# Fitting a minibinder to the helices of a DUF4404 protein

A protein surface that mixes oily and charged groups sets a binder two tasks at once. It has to cover the nonpolar side chains closely, and it has to leave the polar ones either a partner or access to water. Our target, a DUF4404 domain-containing protein from a Chthoniobacterales bacterium, has just such a surface.

Target sequence: MRSIRRTEARSPTTMIEDRIEVIESTLVQAQNIPGDRKAELLKLVAELRSEVRKLAETHRDEASSIASFAEVSAHEVSRSQKNTQLAETALHGLHLSVQGLEESHPVIVGIVNRFATALSNMGL

The starting minibinder, 68 residues long: MSRRSRRAMIRLLKSQLREVKNNSDGDGDDDDDDDNEEIIRRYYDFLKAVAGDDPELLALILDDDDDD

This is the structural model for those sequences.
Amino acid sequence: MRSIRRTEARSPTTMIEDRIEVIESTLVQAQNIPGDRKAELLKLVAELRSEVRKLAETHRDEASSIASFAEVSAHEVSRSQKNTQLAETALHGLHLSVQGLEESHPVIVGIVNRFATALSNMGL
Amino acid sequence: MSRRSRRAMIRLLKSQLREVKNNSDGDGDDDDDDDNEEIIRRYYDFLKAVAGDDPELLALILDDDDDD
């Protein structure tokens, strides 16, 4: 019974924040997004980061799902050669990730819906 | 997202992945498989994102015989 191993198990909150940073970096670096659209998406990512962090305090699995589907959605939509089937499935998953939160967490539901719509408008 | 919804999404993605693999077998010579392998890899990345840290869902991804 020696030292507690500080094994680097990622905390769920750290994983969620890491995914949000990947989304932001992906959108910043994307070359196929017009500048005004990119600015809109980045504002939505900042709002998403704030609301997902709050949600994770009480609904960690839901917050993790939102971050994961948002990351995949942004990644596939930002590619020049999109896999349309995968991108559509990822956006579907993003909508499902907020199902059931409409009454208890309307702010994040609204942000996720706007983010998904903005991504979809980029060529799906 | 509930575990039940995640399981349904994993099954959907596995079905799409199976279709991608079938088109590769019926359509391609070996020389053009690089794009297919990248698409297949992305499906597995997404499957892992859906499963998260849930060991039951992770096992569902790996179970090739679950379709009986």
């Amino acid at each position: 019974m020696r030292s507690i191993r500080r094994t680097e198990a990622r905390s769920p909150t750290t994983m969620i924040e890491d995914r949000i940073e990947v989304i932001e970096s992906t959108l910043v670096q994307a070359q196929n997004i017009p500048g005004d659209r990119k600015a809109e998406l980045l504002k939505l990512v900042a709002e998403l980061r704030s609301e997902v962090r709050k949600l994770a305090e009480t609904h960690r699995d839901e917050a993790s799902s939102i971050a994961s589907f948002a990351e995949v959605s942004a990644h596939e939509v930002s590619r020049s050669q999109k896999n349309t089937q995968l991108a559509e499935t990822a956006l579907h998953g993003l909508h499902l990730s907020v199902q059931g939160l409409e009454e208890s967490h309307p702010v994040i539901v609204g942000i996720v819906n706007r983010f998904a719509t903005a991504l979809s408008n980029m060529g799906l | 997202m509930s575990r039940r919804s995640r399981r349904a999404m994993i099954r959907l993605l596995k079905s799409q992945l199976r279709e991608v693999k079938n088109n590769s077998d019926g359509d391609g010579d070996d020389d053009d498989d690089d794009d297919n392998e990248e698409i297949i890899r992305r499906y597995y990345d997404f499957l892992k994102a859906v499963a998260g840290d849930d060991p039951e869902l992770l096992a569902l991804i790996l179970d090739d015989d679950d379709d009986d």

On the target's helices, F69, V72, L86, A90 and L96 supply the nonpolar surface. The site also includes polar residues such as H75, E76, Q85, T89 and H92, with R79 and N83 in loop positions. The binder meets them with two helices and the loop at its N-terminus.

Every structure and binding effect here, however plausible, is computed rather than measured. Each round mutates the baseline, the best design so far, and mutations carry forward only when the variant becomes the new baseline.

## The second helix, from rim to center

Round 1 tries E38→Q on the binder's second helix, where the glutamate only grazes target R79. Scoring the variant places its predicted binding about level with the baseline, so E38 stays. Glutamine grazes R79 too, which suggests that the charge contributes little across so slight a contact.

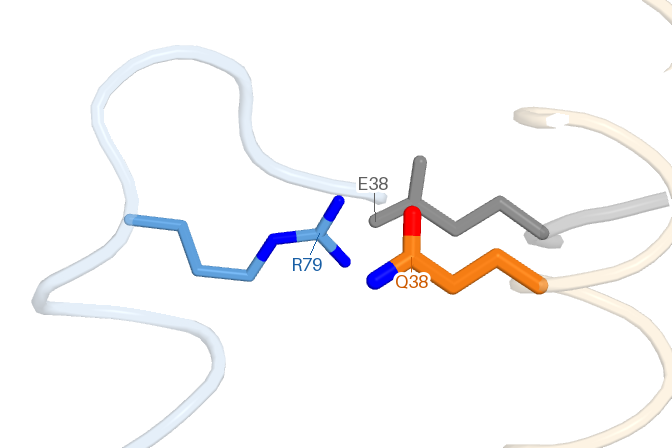
E38→Q beside target R79, with the old side chain in gray, the new one in orange and the target's residues in blue. These views use one predicted model apiece and draw its polar contacts as dashes; the text follows the consensus of the predictions, so the two can differ.

Round 2 makes F46→L on the same helix. The phenylalanine lies against target F69, V72, L86, T89 and A90. Our calculations indicate that the mutation strongly favors complex formation, and it enters the baseline.

Leucine keeps the contacts with target F69, V72 and A90, while binder R42 now rests against target L86. A smaller, branched side chain probably fits this nonpolar patch more comfortably than a rigid ring, even though it touches fewer residues.

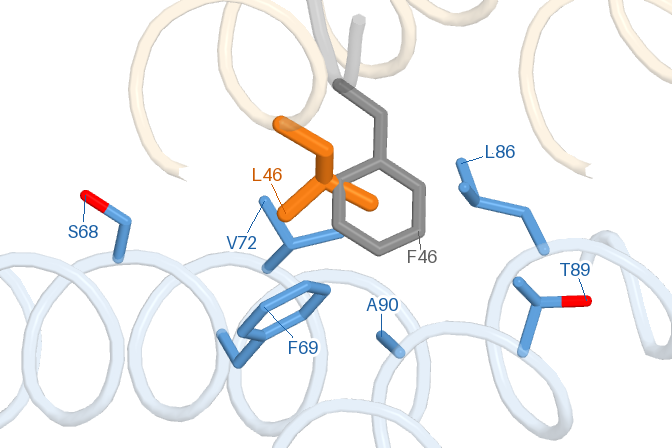
F46→L among target F69, V72, L86, T89 and A90.

## The N-terminus and the target's loop

Round 3 combines M1→A/Q16→Y. Binder M1 rests on target L96, while Q16, on the first helix, lies against target Q85 and T89 and hydrogen-bonds to the latter. In predicted binding, the advantage goes to the baseline by a wide margin.

Alanine merely brushes target E62, L96 and Q99, and tyrosine keeps the packing of Q16 without its hydrogen bond. Either the lost nonpolar cover or the lost bond could be responsible.

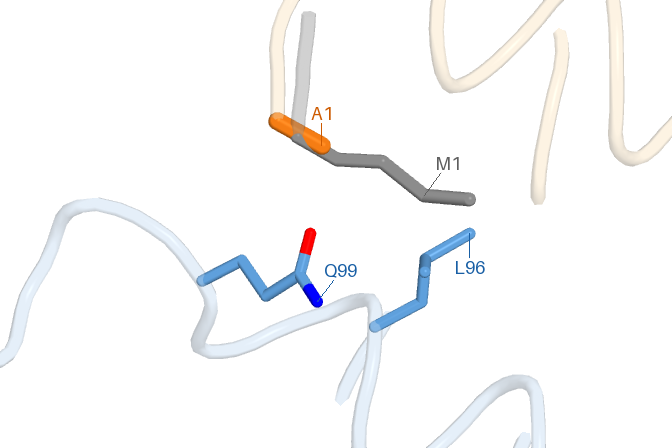
M1→A near target L96 and Q99.

Round 4 makes M1→L alone, again replacing the methionine on target L96. The binder bearing it is predicted to underperform the baseline. Leucine still meets L96, adds target S97 and forms a backbone hydrogen bond to target E62, so the contacts do not explain the drop. Methionine's flexible, unbranched chain may simply settle here more easily.

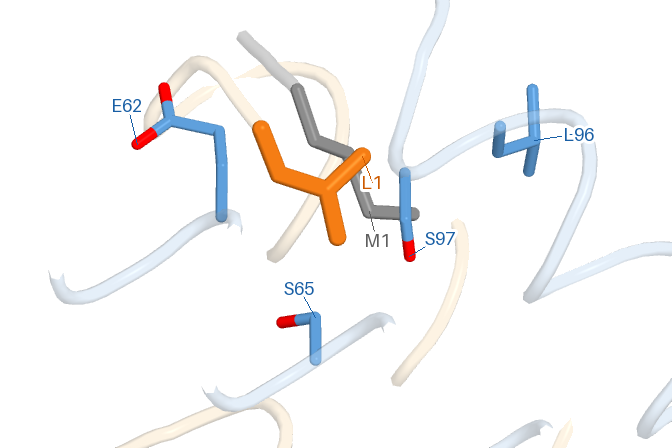
M1→L with target E62, S65, L96 and S97.

Round 5 tries I39→Y, at a second-helix isoleucine that sits against target N83. With this mutation present, the binder's hold is expected to loosen. Tyrosine hydrogen-bonds to target R79 and presses against R79, N83 and L86. These added contacts do not account for the result, though making room for the ring may carry a cost.

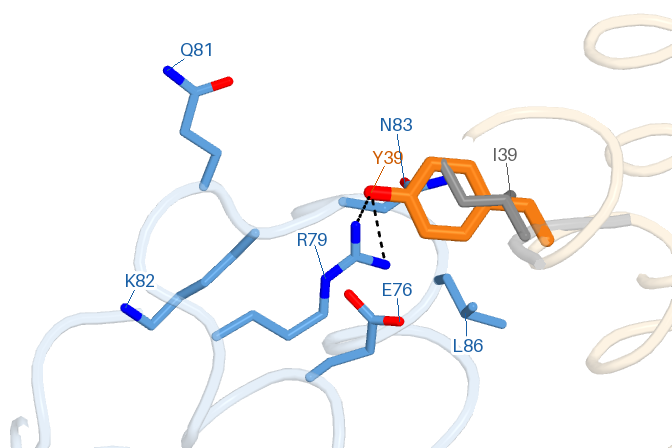
I39→Y with target R79, N83, L86 and their neighbors.

## The binding faces of both helices

Round 6 makes L13→G/Q16→E on the first helix. In the baseline, L13 lightly touches target T89, and Q16 hydrogen-bonds to that threonine while also lying against target Q85. In this variant, predicted recognition of the target is far poorer.

No reliable bound arrangement emerges, so there are no new contacts to read. Glycine tends to destabilize helices, and glutamate brings a charge to a packed position, so either could contribute.

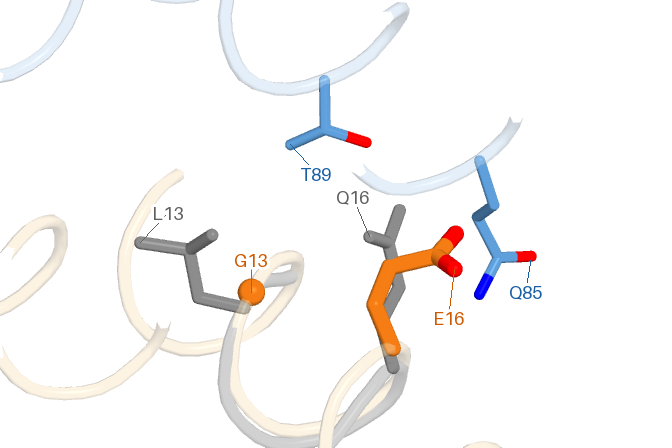
L13→G/Q16→E laid onto the baseline's pose, beside target Q85 and T89.

Round 7 pairs Y43→A/A49→I on the second helix. Y43 covers target L86, and A49 has a backbone hydrogen bond to target S65. Scoring puts the pair's predicted binding far below the baseline, and the binder's placement becomes uncertain. Stripping the ring away from L86 is a plausible cause, but this round cannot separate the two mutations.

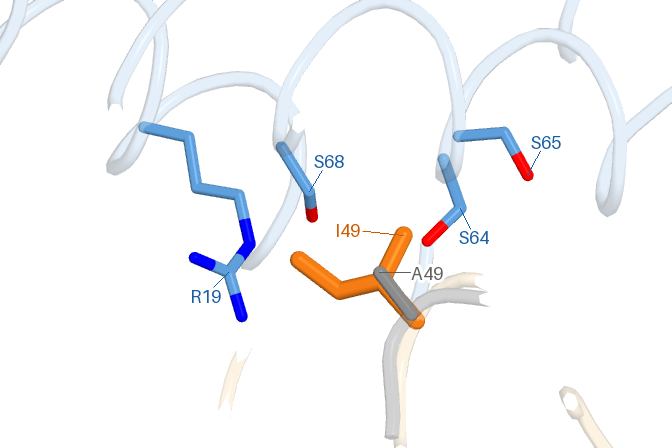
A49→I laid onto the baseline's pose, near target S64, S65 and S68.

Round 8 makes the single mutation L13→K, at the leucine that skims target T89. The calculations indicate that it strongly disfavors complex formation, and they yield no dependable complex. Such a light contact hardly explains so large an effect. Leucine may help hold the binder's own helices together, a nonpolar job that neither lysine nor the earlier glycine would do well.

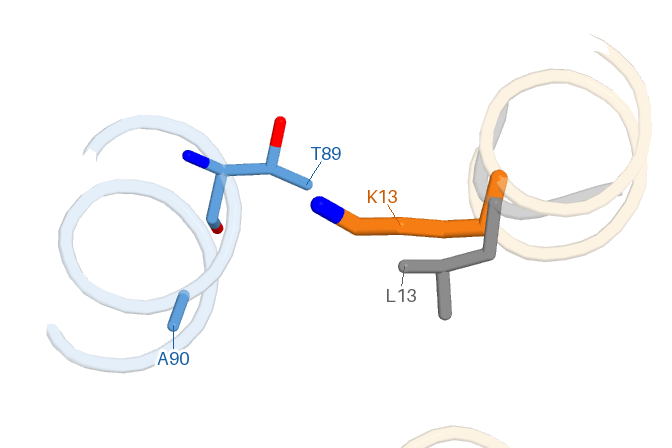
L13→K laid onto the baseline's pose, with target T89 and A90.

Round 9 tries M9→F. This first-helix methionine makes glancing contact with target F69, T89, H92, G93 and L96. Against the baseline, predicted binding is roughly a tie, and M9 stays. Phenylalanine sits more snugly against the same residues, so closer packing alone does not guarantee a gain.

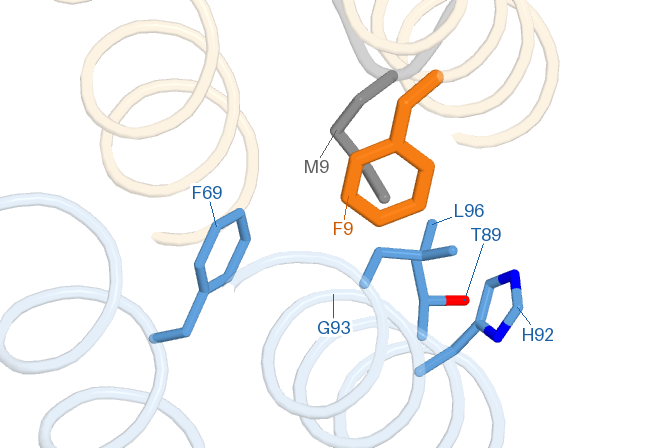
M9→F among target F69, T89, H92, G93 and L96.

Round 10 makes Y43→K, replacing the ring that covers target L86. This binder is predicted to fall far short of the baseline, with no well-defined position on the target. Lysine's slender, charged side chain is probably a poor substitute for a broad aromatic face. A need for that face would also fit the result with alanine in round 7.

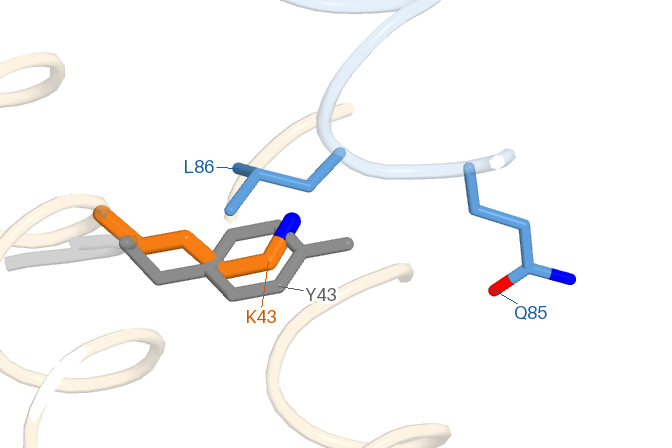
Y43→K beside target Q85 and L86.

## The polar rim and the patch around target F69

Round 11 combines R6→L/E38→S. On the first helix, R6 hydrogen-bonds to target S65. In the current baseline, E38 lies against target H75 and hydrogen-bonds to it. With both mutations in place, the modelled grip loosens.

Leucine finds no lasting contact with the target, and serine only brushes target R79. Both hydrogen bonds are gone with little in return, which probably explains the decline.

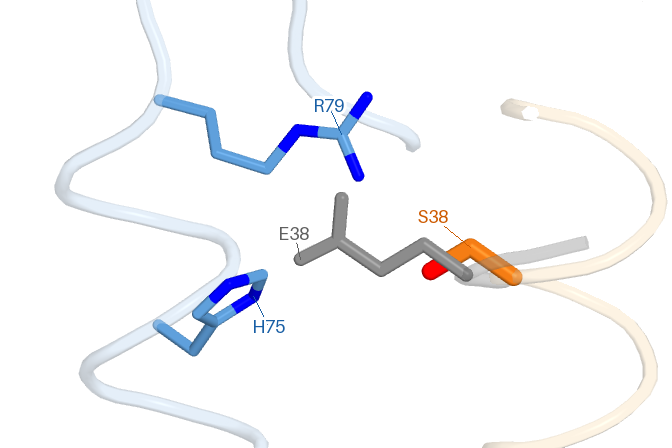
E38→S near target H75 and R79.

Round 12 makes R42→V/L46→N. Binder R42 forms a salt bridge with target E71, hydrogen-bonds to H75 and leans on H75 and L86. Binder L46 occupies the patch formed by target F69, V72 and A90. Computed recognition is far poorer than in the baseline, and the variant cannot be placed with any certainty.

Putting a polar amide against that oily patch is likely to be costly, although the arginine's contacts are removed at the same time.

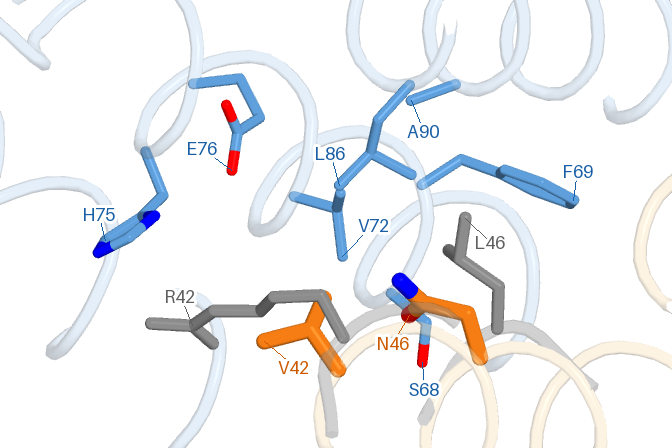
R42→V/L46→N laid onto the baseline's pose, with target F69, V72, H75, L86 and A90.

Round 13 tries R6→N/E38→V, at the residues that hydrogen-bond to target S65 and H75, respectively. Scoring leaves its predicted binding far beneath the baseline, without a trustworthy bound structure. Asparagine may lack arginine's reach, while valine has no side-chain hydrogen bonding and suits helices less well than glutamate. Their separate effects remain unknown.

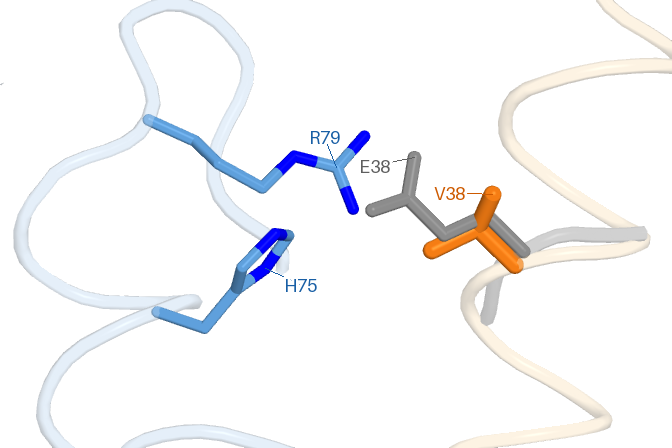
E38→V near target H75 and R79.

Round 14 makes D35→N/V50→A, toward opposite ends of the second helix. D35 has a salt bridge with target R79, and V50 rests on target F69. Our calculations indicate that the pair favors complex formation, and both mutations join the baseline.

Asparagine holds R79 through a hydrogen bond, and alanine just reaches F69. These lighter contacts do not obviously explain a gain. Alanine may stabilize the helix or ease crowding, but neither mutation is tested alone.

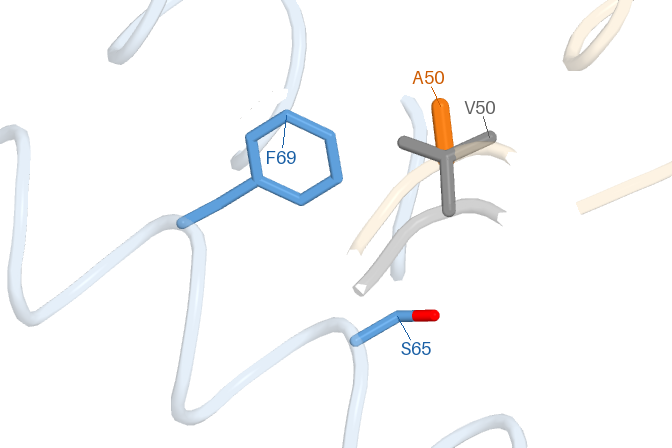
V50→A beside target S65 and F69.

Round 15 pairs E38→D/A49→I. At this stage, E38 lies against target H75 and A49 against target F69. In predicted binding, the advantage goes to the variant, which becomes the baseline.

Aspartate forms a salt bridge with target R79, and isoleucine covers target S68 as well as F69, while binder R42 loses its packing against target L86. Either new contact could help. A49→I also appears in round 7, which suggests that the loss there comes from Y43→A or from the different surrounding sequence.

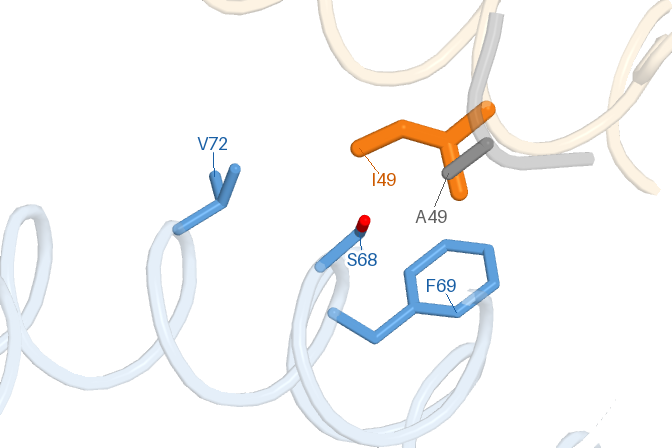
A49→I with target S68, F69 and V72.

Round 16 tries R42→S. The arginine now forms salt bridges with target E71 and E76, hydrogen-bonds to H75 and lies against H75 and E76. It also sits close to the positive charge of target R79. The binder bearing serine is predicted to outperform the baseline and takes its place.

Serine hydrogen-bonds to target E76 and R79. Elsewhere, binder I39 settles against R79, binder D38 trades its salt bridge with R79 for a backbone hydrogen bond, and binder E19 gains a hydrogen bond to target Q85. A small, neutral hydroxyl can partner both charges, and it probably relieves repulsion between the two arginines.

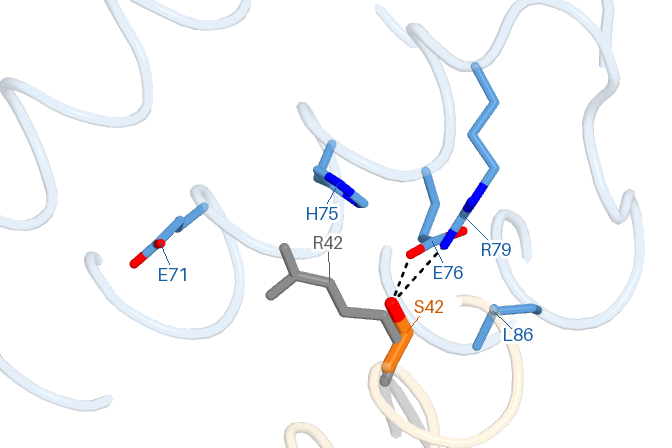
R42→S among target E71, H75, E76, R79 and L86.

## The first helix beside target Q85

Round 17 makes E19→Q, at the glutamate that now hydrogen-bonds to target Q85. Predicted recognition is about equal to the baseline's, so E19 stays. Glutamine only skims Q85, suggesting that this hydrogen bond adds little, perhaps because water can replace it.

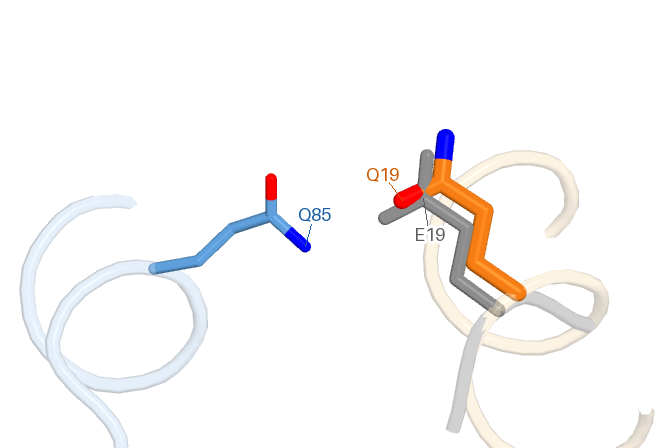
E19→Q beside target Q85.

## What this surface asks of a binder

The best design overall carries D35→N/E38→D/R42→S/F46→L/A49→I/V50→A. Its predicted binding is far better than the starting design's, and its interface is modelled with confidence.

Its sequence: MSRRSRRAMIRLLKSQLREVKNNSDGDGDDDDDDNNEDIIRSYYDLLKIAAGDDPELLALILDDDDDD

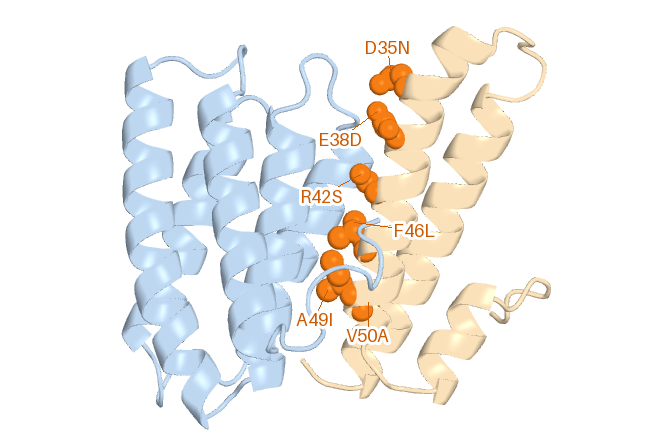
The whole final complex, with the target in pale blue, the binder in pale orange and the side chains that differ from the start as orange spheres.

The predictions favor a nonpolar center with carefully sized side chains. At binder position 46, leucine suits target F69, V72 and A90 much better than phenylalanine does. They also favor keeping binder Y43 and I39 over target L86, and binder M1 against target L96. Isoleucine at 49 and alanine at 50 belong to improved designs, though each arrives with a partner mutation. On the first helix, L13 and Q16 meet target T89, with the case for Q16 resting only on paired changes, and position 9 accepts methionine or phenylalanine.

At the rim, where target E76 and R79 present opposite charges, the predictions favor a small, neutral hydrogen-bonding residue at binder position 42. Paired changes also lend weaker support to asparagine at 35, aspartate at 38 and keeping R6.

The computed results argue against lysine at binder positions 13 or 43, a bulky ring at 39 or 46, leucine at 1 and, less directly, a polar residue at 46. They favor close nonpolar cover over the target's oily patches, bordered by short polar side chains that keep positive charge away from target R79.